Substitutions in a helical minibinder against an archaeal MoaD/ThiS family protein

The starting design was an 87-residue helical minibinder, set against a MoaD/ThiS family protein from an uncultured archaeon. All structures and binding effects described here were inferred by computation, not observed in an experiment.

Target: MERNGTRETGRPGRPDIRLDGRKTAVVGRPGSVRELLALLKISPQEALVRVDGKIRPDGFGLAGAKKVEIIRVVFGG

Starting design: SNERKRRIEKFFDKFIEDAKDIIEDAKKKGLSKEEAIQKIIDSILEVSPNLIARLFSPYKNENILDVAKKFIYDFFKDLVEEEYKKQ

The two are predicted to dock like this:
């Protein structure tokens, strides 16, 4: 039996995504940091993304990620 | 702009947790402080090259990469020294 706890708990494969510390809902299941940022209309040149405690490049895959934190870099104050 | 140094420092603040992890791993492997600093530099440049280029573009009379490496070194030097003193 290959049950992996996908279902009724809702989306065990869906990470907790936060934008600047606030929980953020994302439609769909982006496969990479770059795809996540695109869905949120955030340029990868304006944000860092921490996946499961480590800052990752924008090509990094999100399969199996549990926590994703998007940290926008403010250039104007 | 008189805000540029502040922006650069705030950017590197976001890496303090990652840097501490790099330092702890370096200590476990018996690496020197200089090697740990180099790993921090390499990590930041790997994950944020476009942001680094944007932050340091006003230093046009120098190699931007070299300027960024020096800034990262100076920013994290004290953190590395402090962490290497801990048991």

Three binder helices met the target. On helix 1, Phe11, Lys14 and Phe15 gathered around the target's strand residue Leu48, while Arg7 reached its Phe75 and Asp18 its Ile55. Val47 on helix 2 rested on the target loop from Ile55 to Pro57. On helix 3, Asn50, Leu51, Arg54 and Leu55 covered the area between the target's Gln45 and Phe75. Each trial was made on, and compared with, the best design so far, called the incumbent.

Trial 1. R7Y/V47G changed Arg7, which lay against the target's Phe75 and hydrogen-bonded to its backbone, and Val47, which covered the target's Ile55, Arg56 and Pro57. Predicted binding was far weaker, and no reliable pose emerged. Glycine offers no side chain to that loop and tends to destabilize helices, though the tyrosine may share the blame.

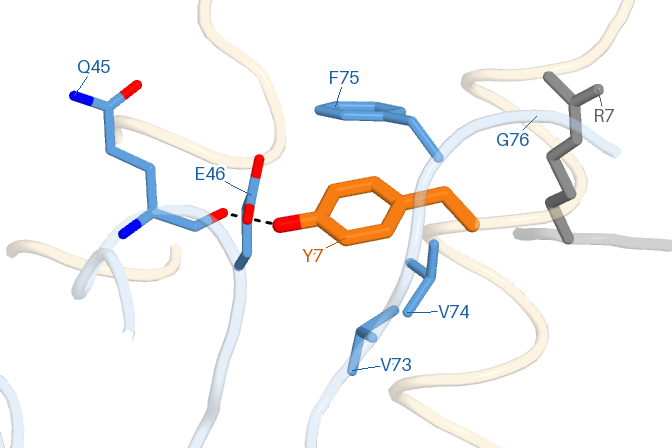
R7Y near the target's Val73, Val74 and Phe75, with the old side chain in gray, the new one in orange and target residues in blue. Throughout, dashed lines are the polar contacts of just the one model drawn; a bond that most other predictions lack is treated as absent in the text.

Trial 2. R7I/F15Y/D18N/D21E altered Arg7 and three more helix 1 residues. Phe15 had touched the target's Leu48 and Ile55, Asp18 had packed and hydrogen-bonded at Ile55, and Asp21 had no stable partner. The variant was less likely to bind, by the model. Glu21 gained a salt bridge to the target's Lys54, but Ile7 lacked arginine's hydrogen bond, Tyr15 touched only Ile55, and Asn18 kept only its hydrogen bond. The binder's Leu51 also left the target's Val73. These small losses perhaps outweighed one new charge pair.

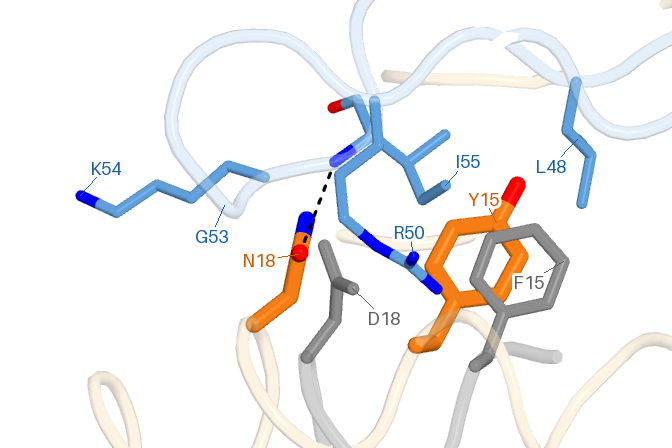
D18N and F15Y beside the target's Leu48, Lys54 and Ile55.

Trial 3. R7K/F11L/D18E/R54D replaced Arg7 and Asp18 along with Phe11, which sat on the target's Leu48 and Val73, and Arg54, which bridged its Gln45 backbone and Phe75. The set was predicted to impair binding severely. The complex could not be placed with confidence, and with four contact residues altered, no single cause could be picked out.

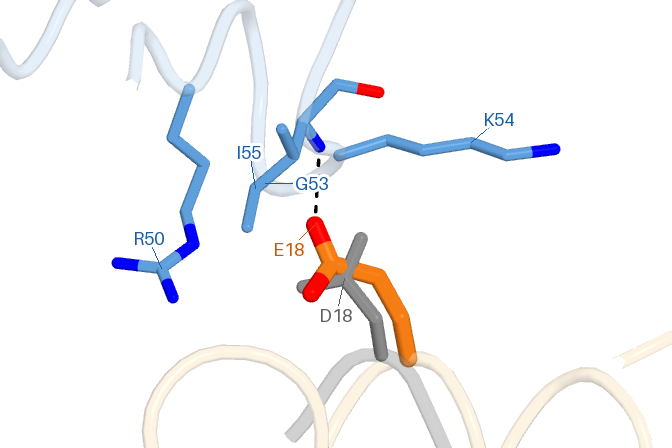
D18E near the target's Arg50, Lys54 and Ile55.

Trial 4. F15I/E46K exchanged the ring lying on the target's Leu48 and Ile55 and reversed the charge of the binder's Glu46, which only grazed the target's Pro57. Predicted binding fell sharply, leaving no trustworthy pose. Isoleucine may have been too short to replace the ring, although a charge effect remained possible.

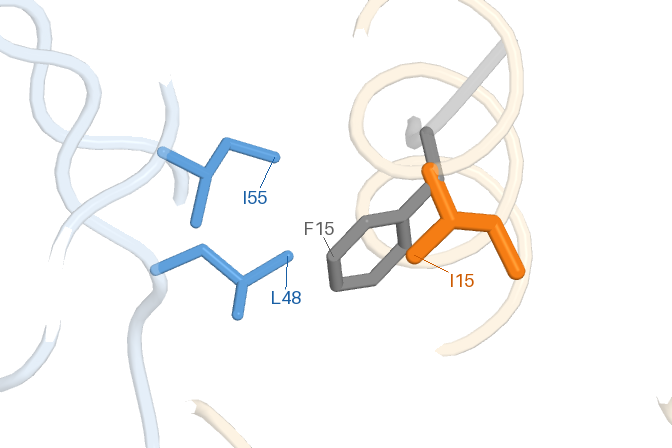
F15I overlaid on the earlier design's pose, with the target's Leu48 and Ile55.

Trial 5. F15E/R54K changed the same ring, plus the arginine spanning the target's Gln45 and Phe75. By the model, this design was much less likely to bind, and its position was uncertain. Burying a carboxylate against the target's Leu48 and Ile55 would be costly, which makes Glu15 the more plausible cause.

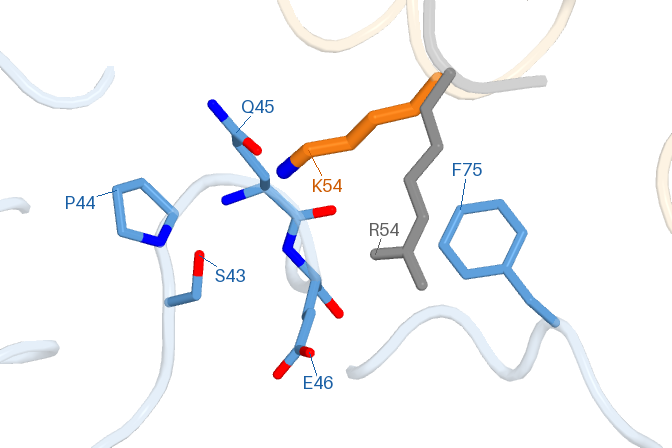
R54K overlaid on the earlier design's pose, near the target's Gln45, Glu46 and Phe75.

Trial 6. F15M/V47F swapped two hydrophobic binder residues that both touched the target's Ile55. Predicted binding was much weaker, with no dependable pose. Hydrophobicity alone seemed insufficient: methionine lacks a flat ring, and phenylalanine may have crowded the loop that valine had fitted.

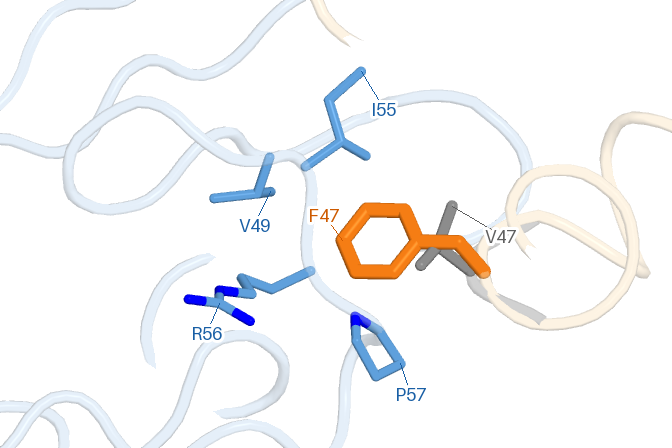
V47F overlaid on the earlier design's pose, against the target's Ile55, Arg56 and Pro57.

Trial 7. E46L/R54N replaced the binder's Glu46, at the fringe of the target's Pro57, and shortened Arg54, which had reached its Gln45 and Phe75. The pair was predicted to impair binding. No pose was firm enough to show whether the lost acid or the shorter reach was responsible.

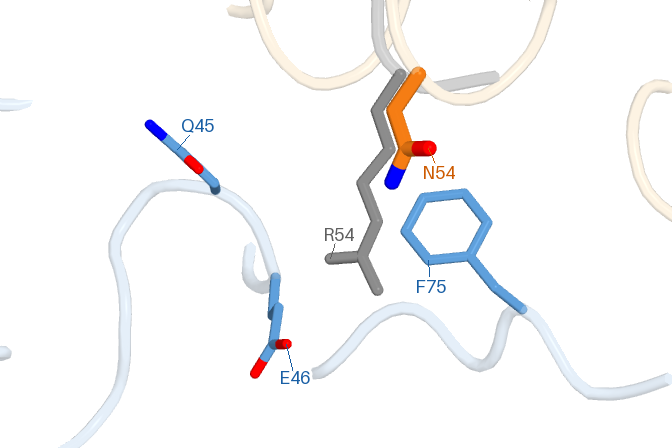
R54N near the target's Gln45, Glu46 and Phe75.

Trial 8. V47F/L51K changed the valine on the target's Ile55 loop and Leu51, which nestled among the target's Gln45, Glu46, Leu48, Val73 and Phe75. Binding became far less likely, by the model, and the pose was unresolved. Lysine probably brought charge into a largely nonpolar site, on top of any crowding from Phe47.

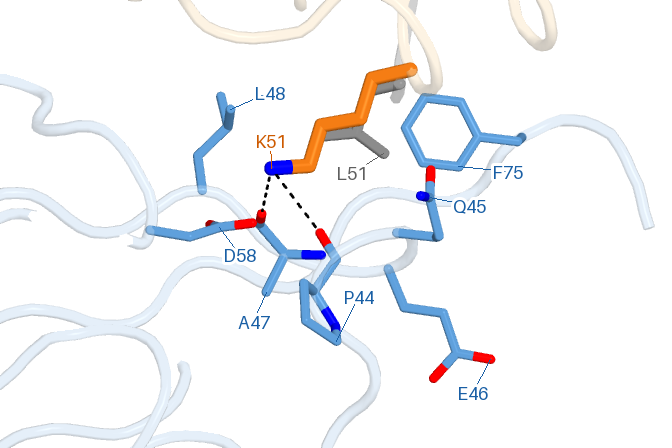
L51K among the target's Gln45, Glu46, Leu48 and Phe75.

Trial 9. S43H/L51V enlarged Ser43 on helix 2, which had no lasting target contact, and shortened the leucine in that same site. Predicted binding was stronger, and this became the incumbent. Val51 kept the target's Gln45, Val73 and Phe75 but gave up Glu46 and Leu48, while His43 brushed its Lys54 and Ile55. The binder's Arg54 lost its hydrogen bond to the Gln45 backbone. A compact side chain may have let helix 3 settle better, but the contacts did not clearly explain the gain.

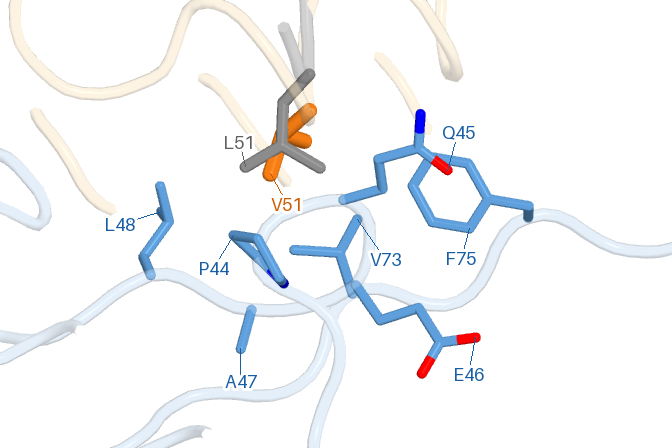
L51V with the target's Gln45, Leu48, Val73 and Phe75.

Trial 10. R7V/D18L/E46Q/R54L removed four binder charges. In the incumbent, Arg7 and Arg54 touched the target's Phe75, and Arg54 also formed a salt bridge with the target's Glu46. Asp18 engaged the target's Lys54 and Ile55, and the binder's Glu46 skimmed Pro57. The changes were predicted to impair binding greatly, and no credible pose remained. Leucine could preserve neither Asp18's hydrogen bond nor Arg54's salt bridge, which may have contributed.

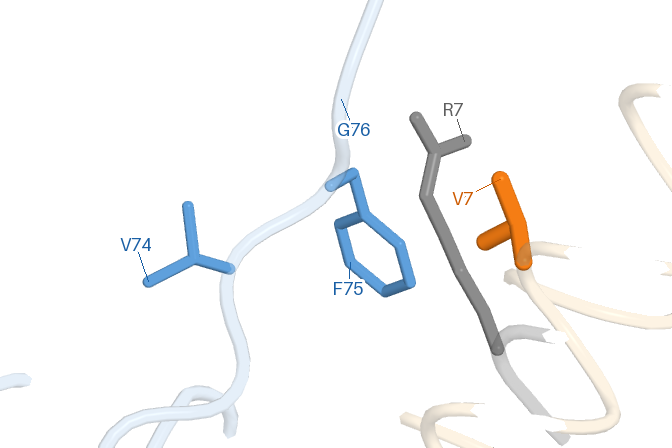
R7V beside the target's Val74, Phe75 and Gly76.

Trial 11. K10R/K14P changed two helix 1 lysines. Lys10 made no persistent contact, while Lys14 lay on the target's Leu48 and Ile71 and hydrogen-bonded through its backbone to Arg50. The design was more likely to bind, by the model, and took over as incumbent. Arg10 stayed free and Pro14 kept the same partners, so the contacts left the gain unexplained. Proline often disrupts helices, but here it may have offered a compact nonpolar surface and removed a positive charge near the target's Arg50, while its carbonyl could still accept a hydrogen bond.

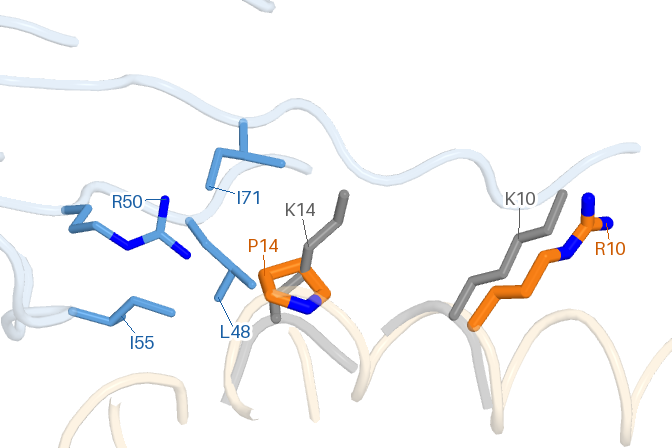
K14P and K10R, with the target's Leu48, Arg50 and Ile71.

Trial 12. F15Y/V47T/A53Q/R54N touched three helices. Phe15 had covered the target's Leu48 and Ile55, Val47 its Ile55 loop, and Arg54 its Gln45, Glu46 and Phe75, while Ala53 had no steady partner. The combination was predicted to improve binding, and all four were carried forward. Tyr15 and Thr47 kept their predecessors' contacts, probably because they kept their shapes. Asn54 gave up the salt bridge and Phe75 but hydrogen-bonded to the Gln45 backbone. Gln53 stayed free, and the binder's Phe11 lost the target's Val73. F15Y and R54N had each appeared in a weaker variant, so their value may depend on the accompanying residues.

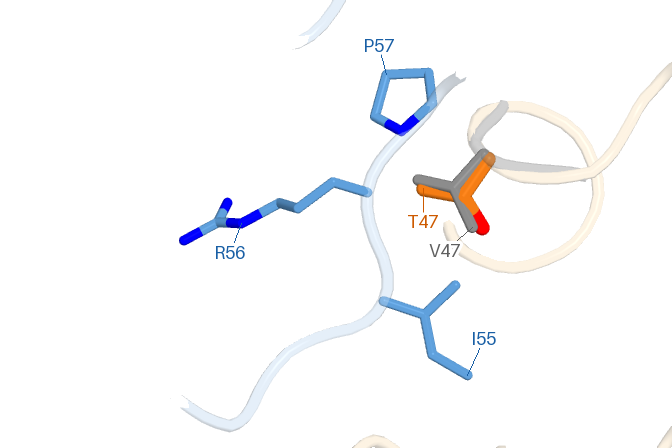
V47T against the target's Ile55, Arg56 and Pro57.

Trial 13. R7W/F11Y/P14T/T47R replaced Arg7 on the target's Phe75, Phe11 on Leu48, Pro14 at Leu48, Arg50 and Ile71, and Thr47 on the Ile55 loop. Predicted binding dropped steeply. Trp7 moved to the target's Val73 and Val74, Tyr11 added Val73, Thr14 kept proline's contacts, and the binder's Arg10 gained a salt bridge to the target's Asp20. However, Arg47 lost Pro57 and, despite a hydrogen bond to the Ile55 backbone, brought its charge close to the target's Arg56. That repulsion was a plausible cause, as was the binder's Asp18 and His43 both leaving the target's Lys54.

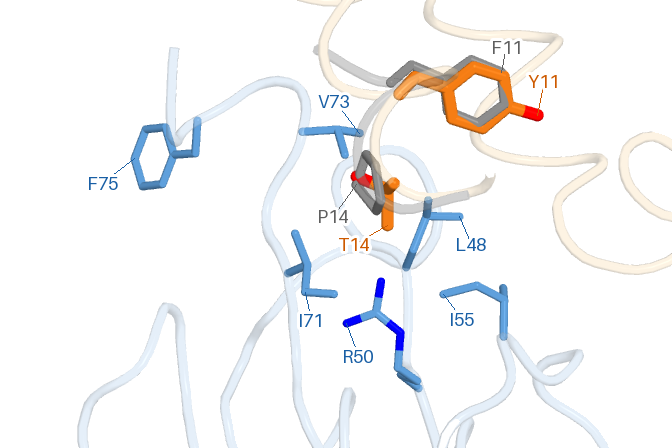
P14T and F11Y near the target's Leu48, Arg50, Ile71 and Val73.

Trial 14. N50G/N63H changed Asn50, which rested on the target's Pro44 and Gln45 and hydrogen-bonded to Asp58, and Asn63, a loop residue without target contacts. Predicted binding was essentially unchanged, so the incumbent stayed. Gly50 only skimmed Pro44 and Gln45, His63 found no partner, and the binder's Thr47 lost the target's Pro57. The Asp58 hydrogen bond was apparently dispensable.

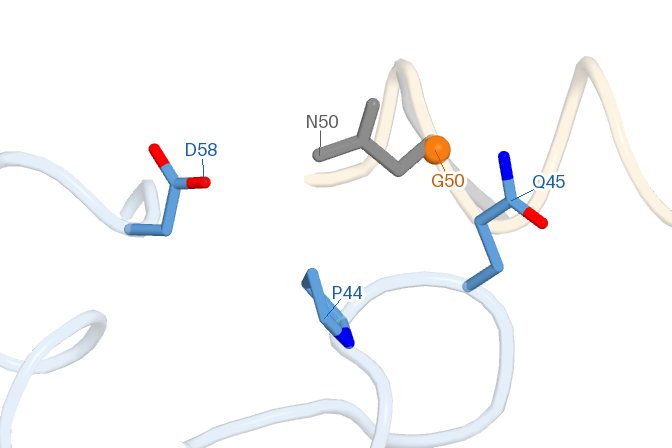
N50G beside the target's Pro44, Gln45 and Asp58.

Trial 15. I23V/Y84F trimmed residues on helices 1 and 4, neither in regular contact with the target. The variant was about as likely to bind, by the model, and was not kept. Both new residues also stayed off the interface, consistent with conservative changes having little effect there.

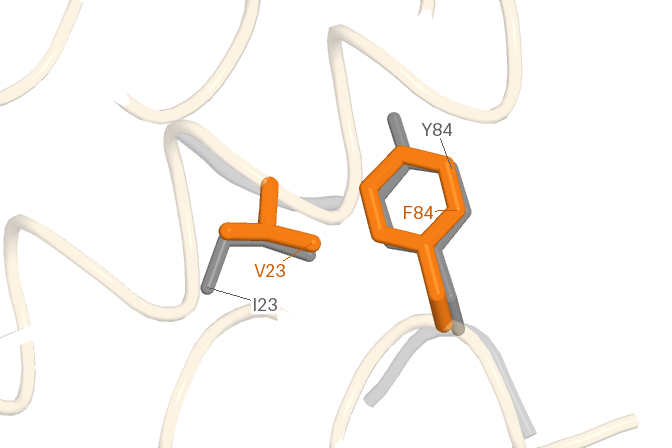
I23V and Y84F, with no target residue close enough to be drawn.

Trial 16. D18N/N50H changed the aspartate at the target's Lys54 and Ile55 and the asparagine at its Pro44, Gln45 and Asp58. Predicted binding was far weaker. Asn18 kept its contacts, and His50 lost only the Asp58 bond, which glycine had shed harmlessly. Elsewhere, the binder's Asp21 gained a salt bridge to the target's Lys54, but Pro14 lost its bond to Arg50, His43 left Lys54, and Thr47 left Ile55. Histidine's bulk or the missing charge at position 18 may have shifted the fit.

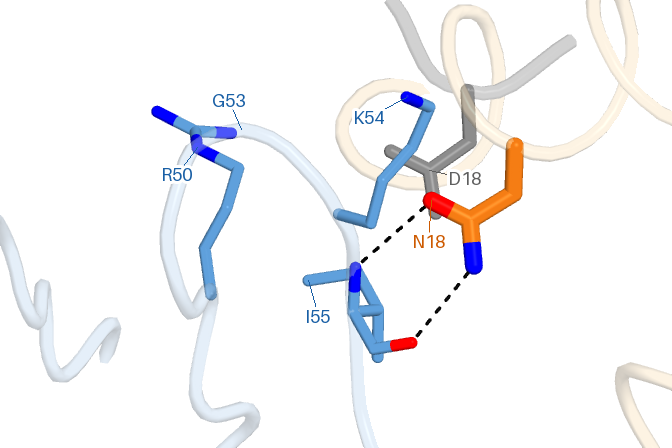
D18N with the target's Arg50, Lys54 and Ile55.

Trial 17. R7Y/V51T changed two binder residues on the target's Phe75, with Val51 also touching Gln45 and Val73. They were predicted to impair binding heavily. Tyr7 lay on the target's Val74 and Phe75, Thr51 retained only Phe75, and the binder's Asn50 lost its partners. A hydroxyl in this nonpolar site may have loosened helix 3, although R7Y had also featured in the first trial's large loss.

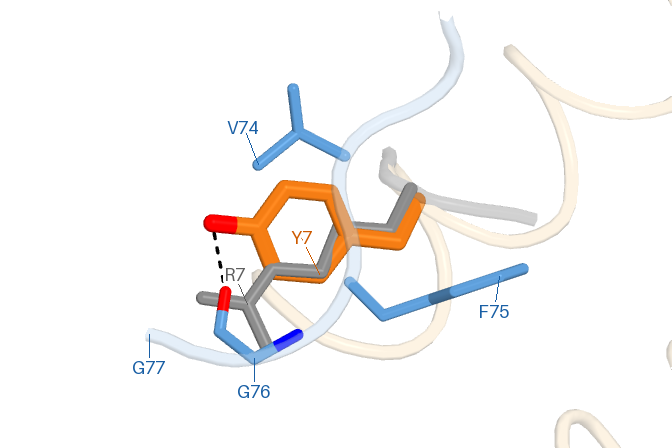
R7Y beside the target's Val74, Phe75 and Gly76.

Trial 18. P14K/Y15L restored the original lysine where proline met the target's Leu48, Arg50 and Ile71, and replaced the ring on Leu48 and Ile55. The result was much less likely to bind, by the model. The binder adopted a different pose in which neither residue held a target contact. Since Lys14 had been compatible with the original pose, loss of the aromatic ring was the likelier cause.

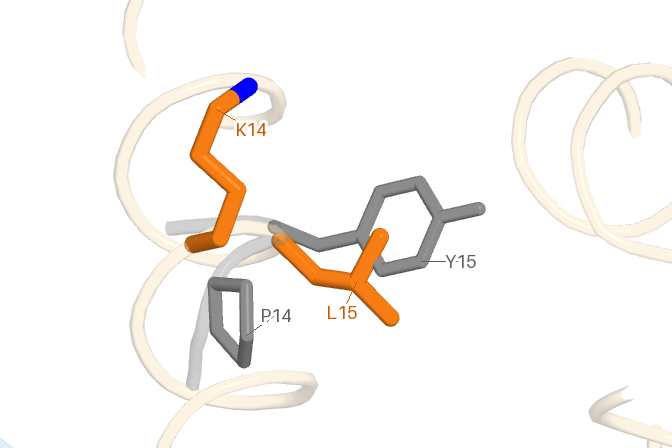
P14K and Y15L with the old binder laid onto the new pose, and no target residue close enough to be drawn.

The best design came from trial 12 and carried K10R/K14P/F15Y/S43H/V47T/L51V/A53Q/R54N. Its interface was modelled with confidence, and its predicted binding was far stronger than that of the start.

Final design: SNERKRRIERFFDPYIEDAKDIIEDAKKKGLSKEEAIQKIIDHILETSPNVIQNLFSPYKNENILDVAKKFIYDFFKDLVEEEYKKQ

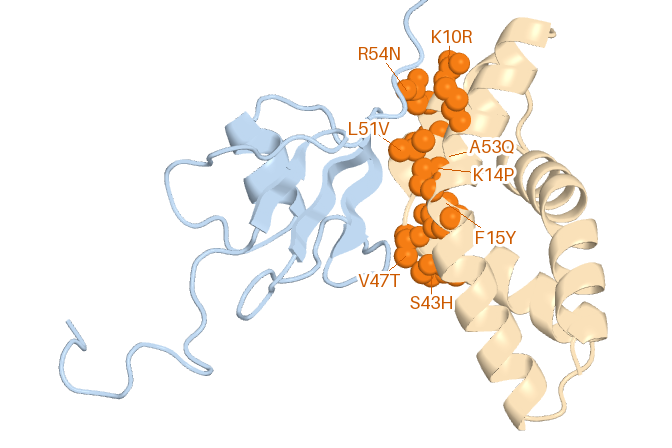
The whole final complex, with the target in pale blue, the binder in pale orange and side chains that differ from the start as orange spheres.

Since substitutions always came in groups, preferences at single positions remain inferences. The predictions favored covering the target's Leu48 and Ile55 with aromatic side chains, Phe at binder position 11 and Phe or Tyr at 15. Beside them they favored a compact Pro14 by the target's Ile71 and Arg50, and Asp18 hydrogen-bonding to its Ile55 backbone. The target's Ile55 to Pro57 loop suited a small branched Val or Thr at binder position 47, with His43 near its Lys54. Around the target's Phe75, the favored binder residues were a small nonpolar Val51 flanked by Arg7 and Leu55, with Asn54 bonding to the target's Gln45 backbone.

The predictions disfavored designs with a nonaromatic residue at binder position 15, Gly, Phe or Arg at 47, a polar or charged residue at 51, or a replacement for Arg7 or Asp18. Position 50 tolerated glycine, while histidine there came with a large loss. New salt bridges at the rim did not rescue variants whose fit had slipped elsewhere.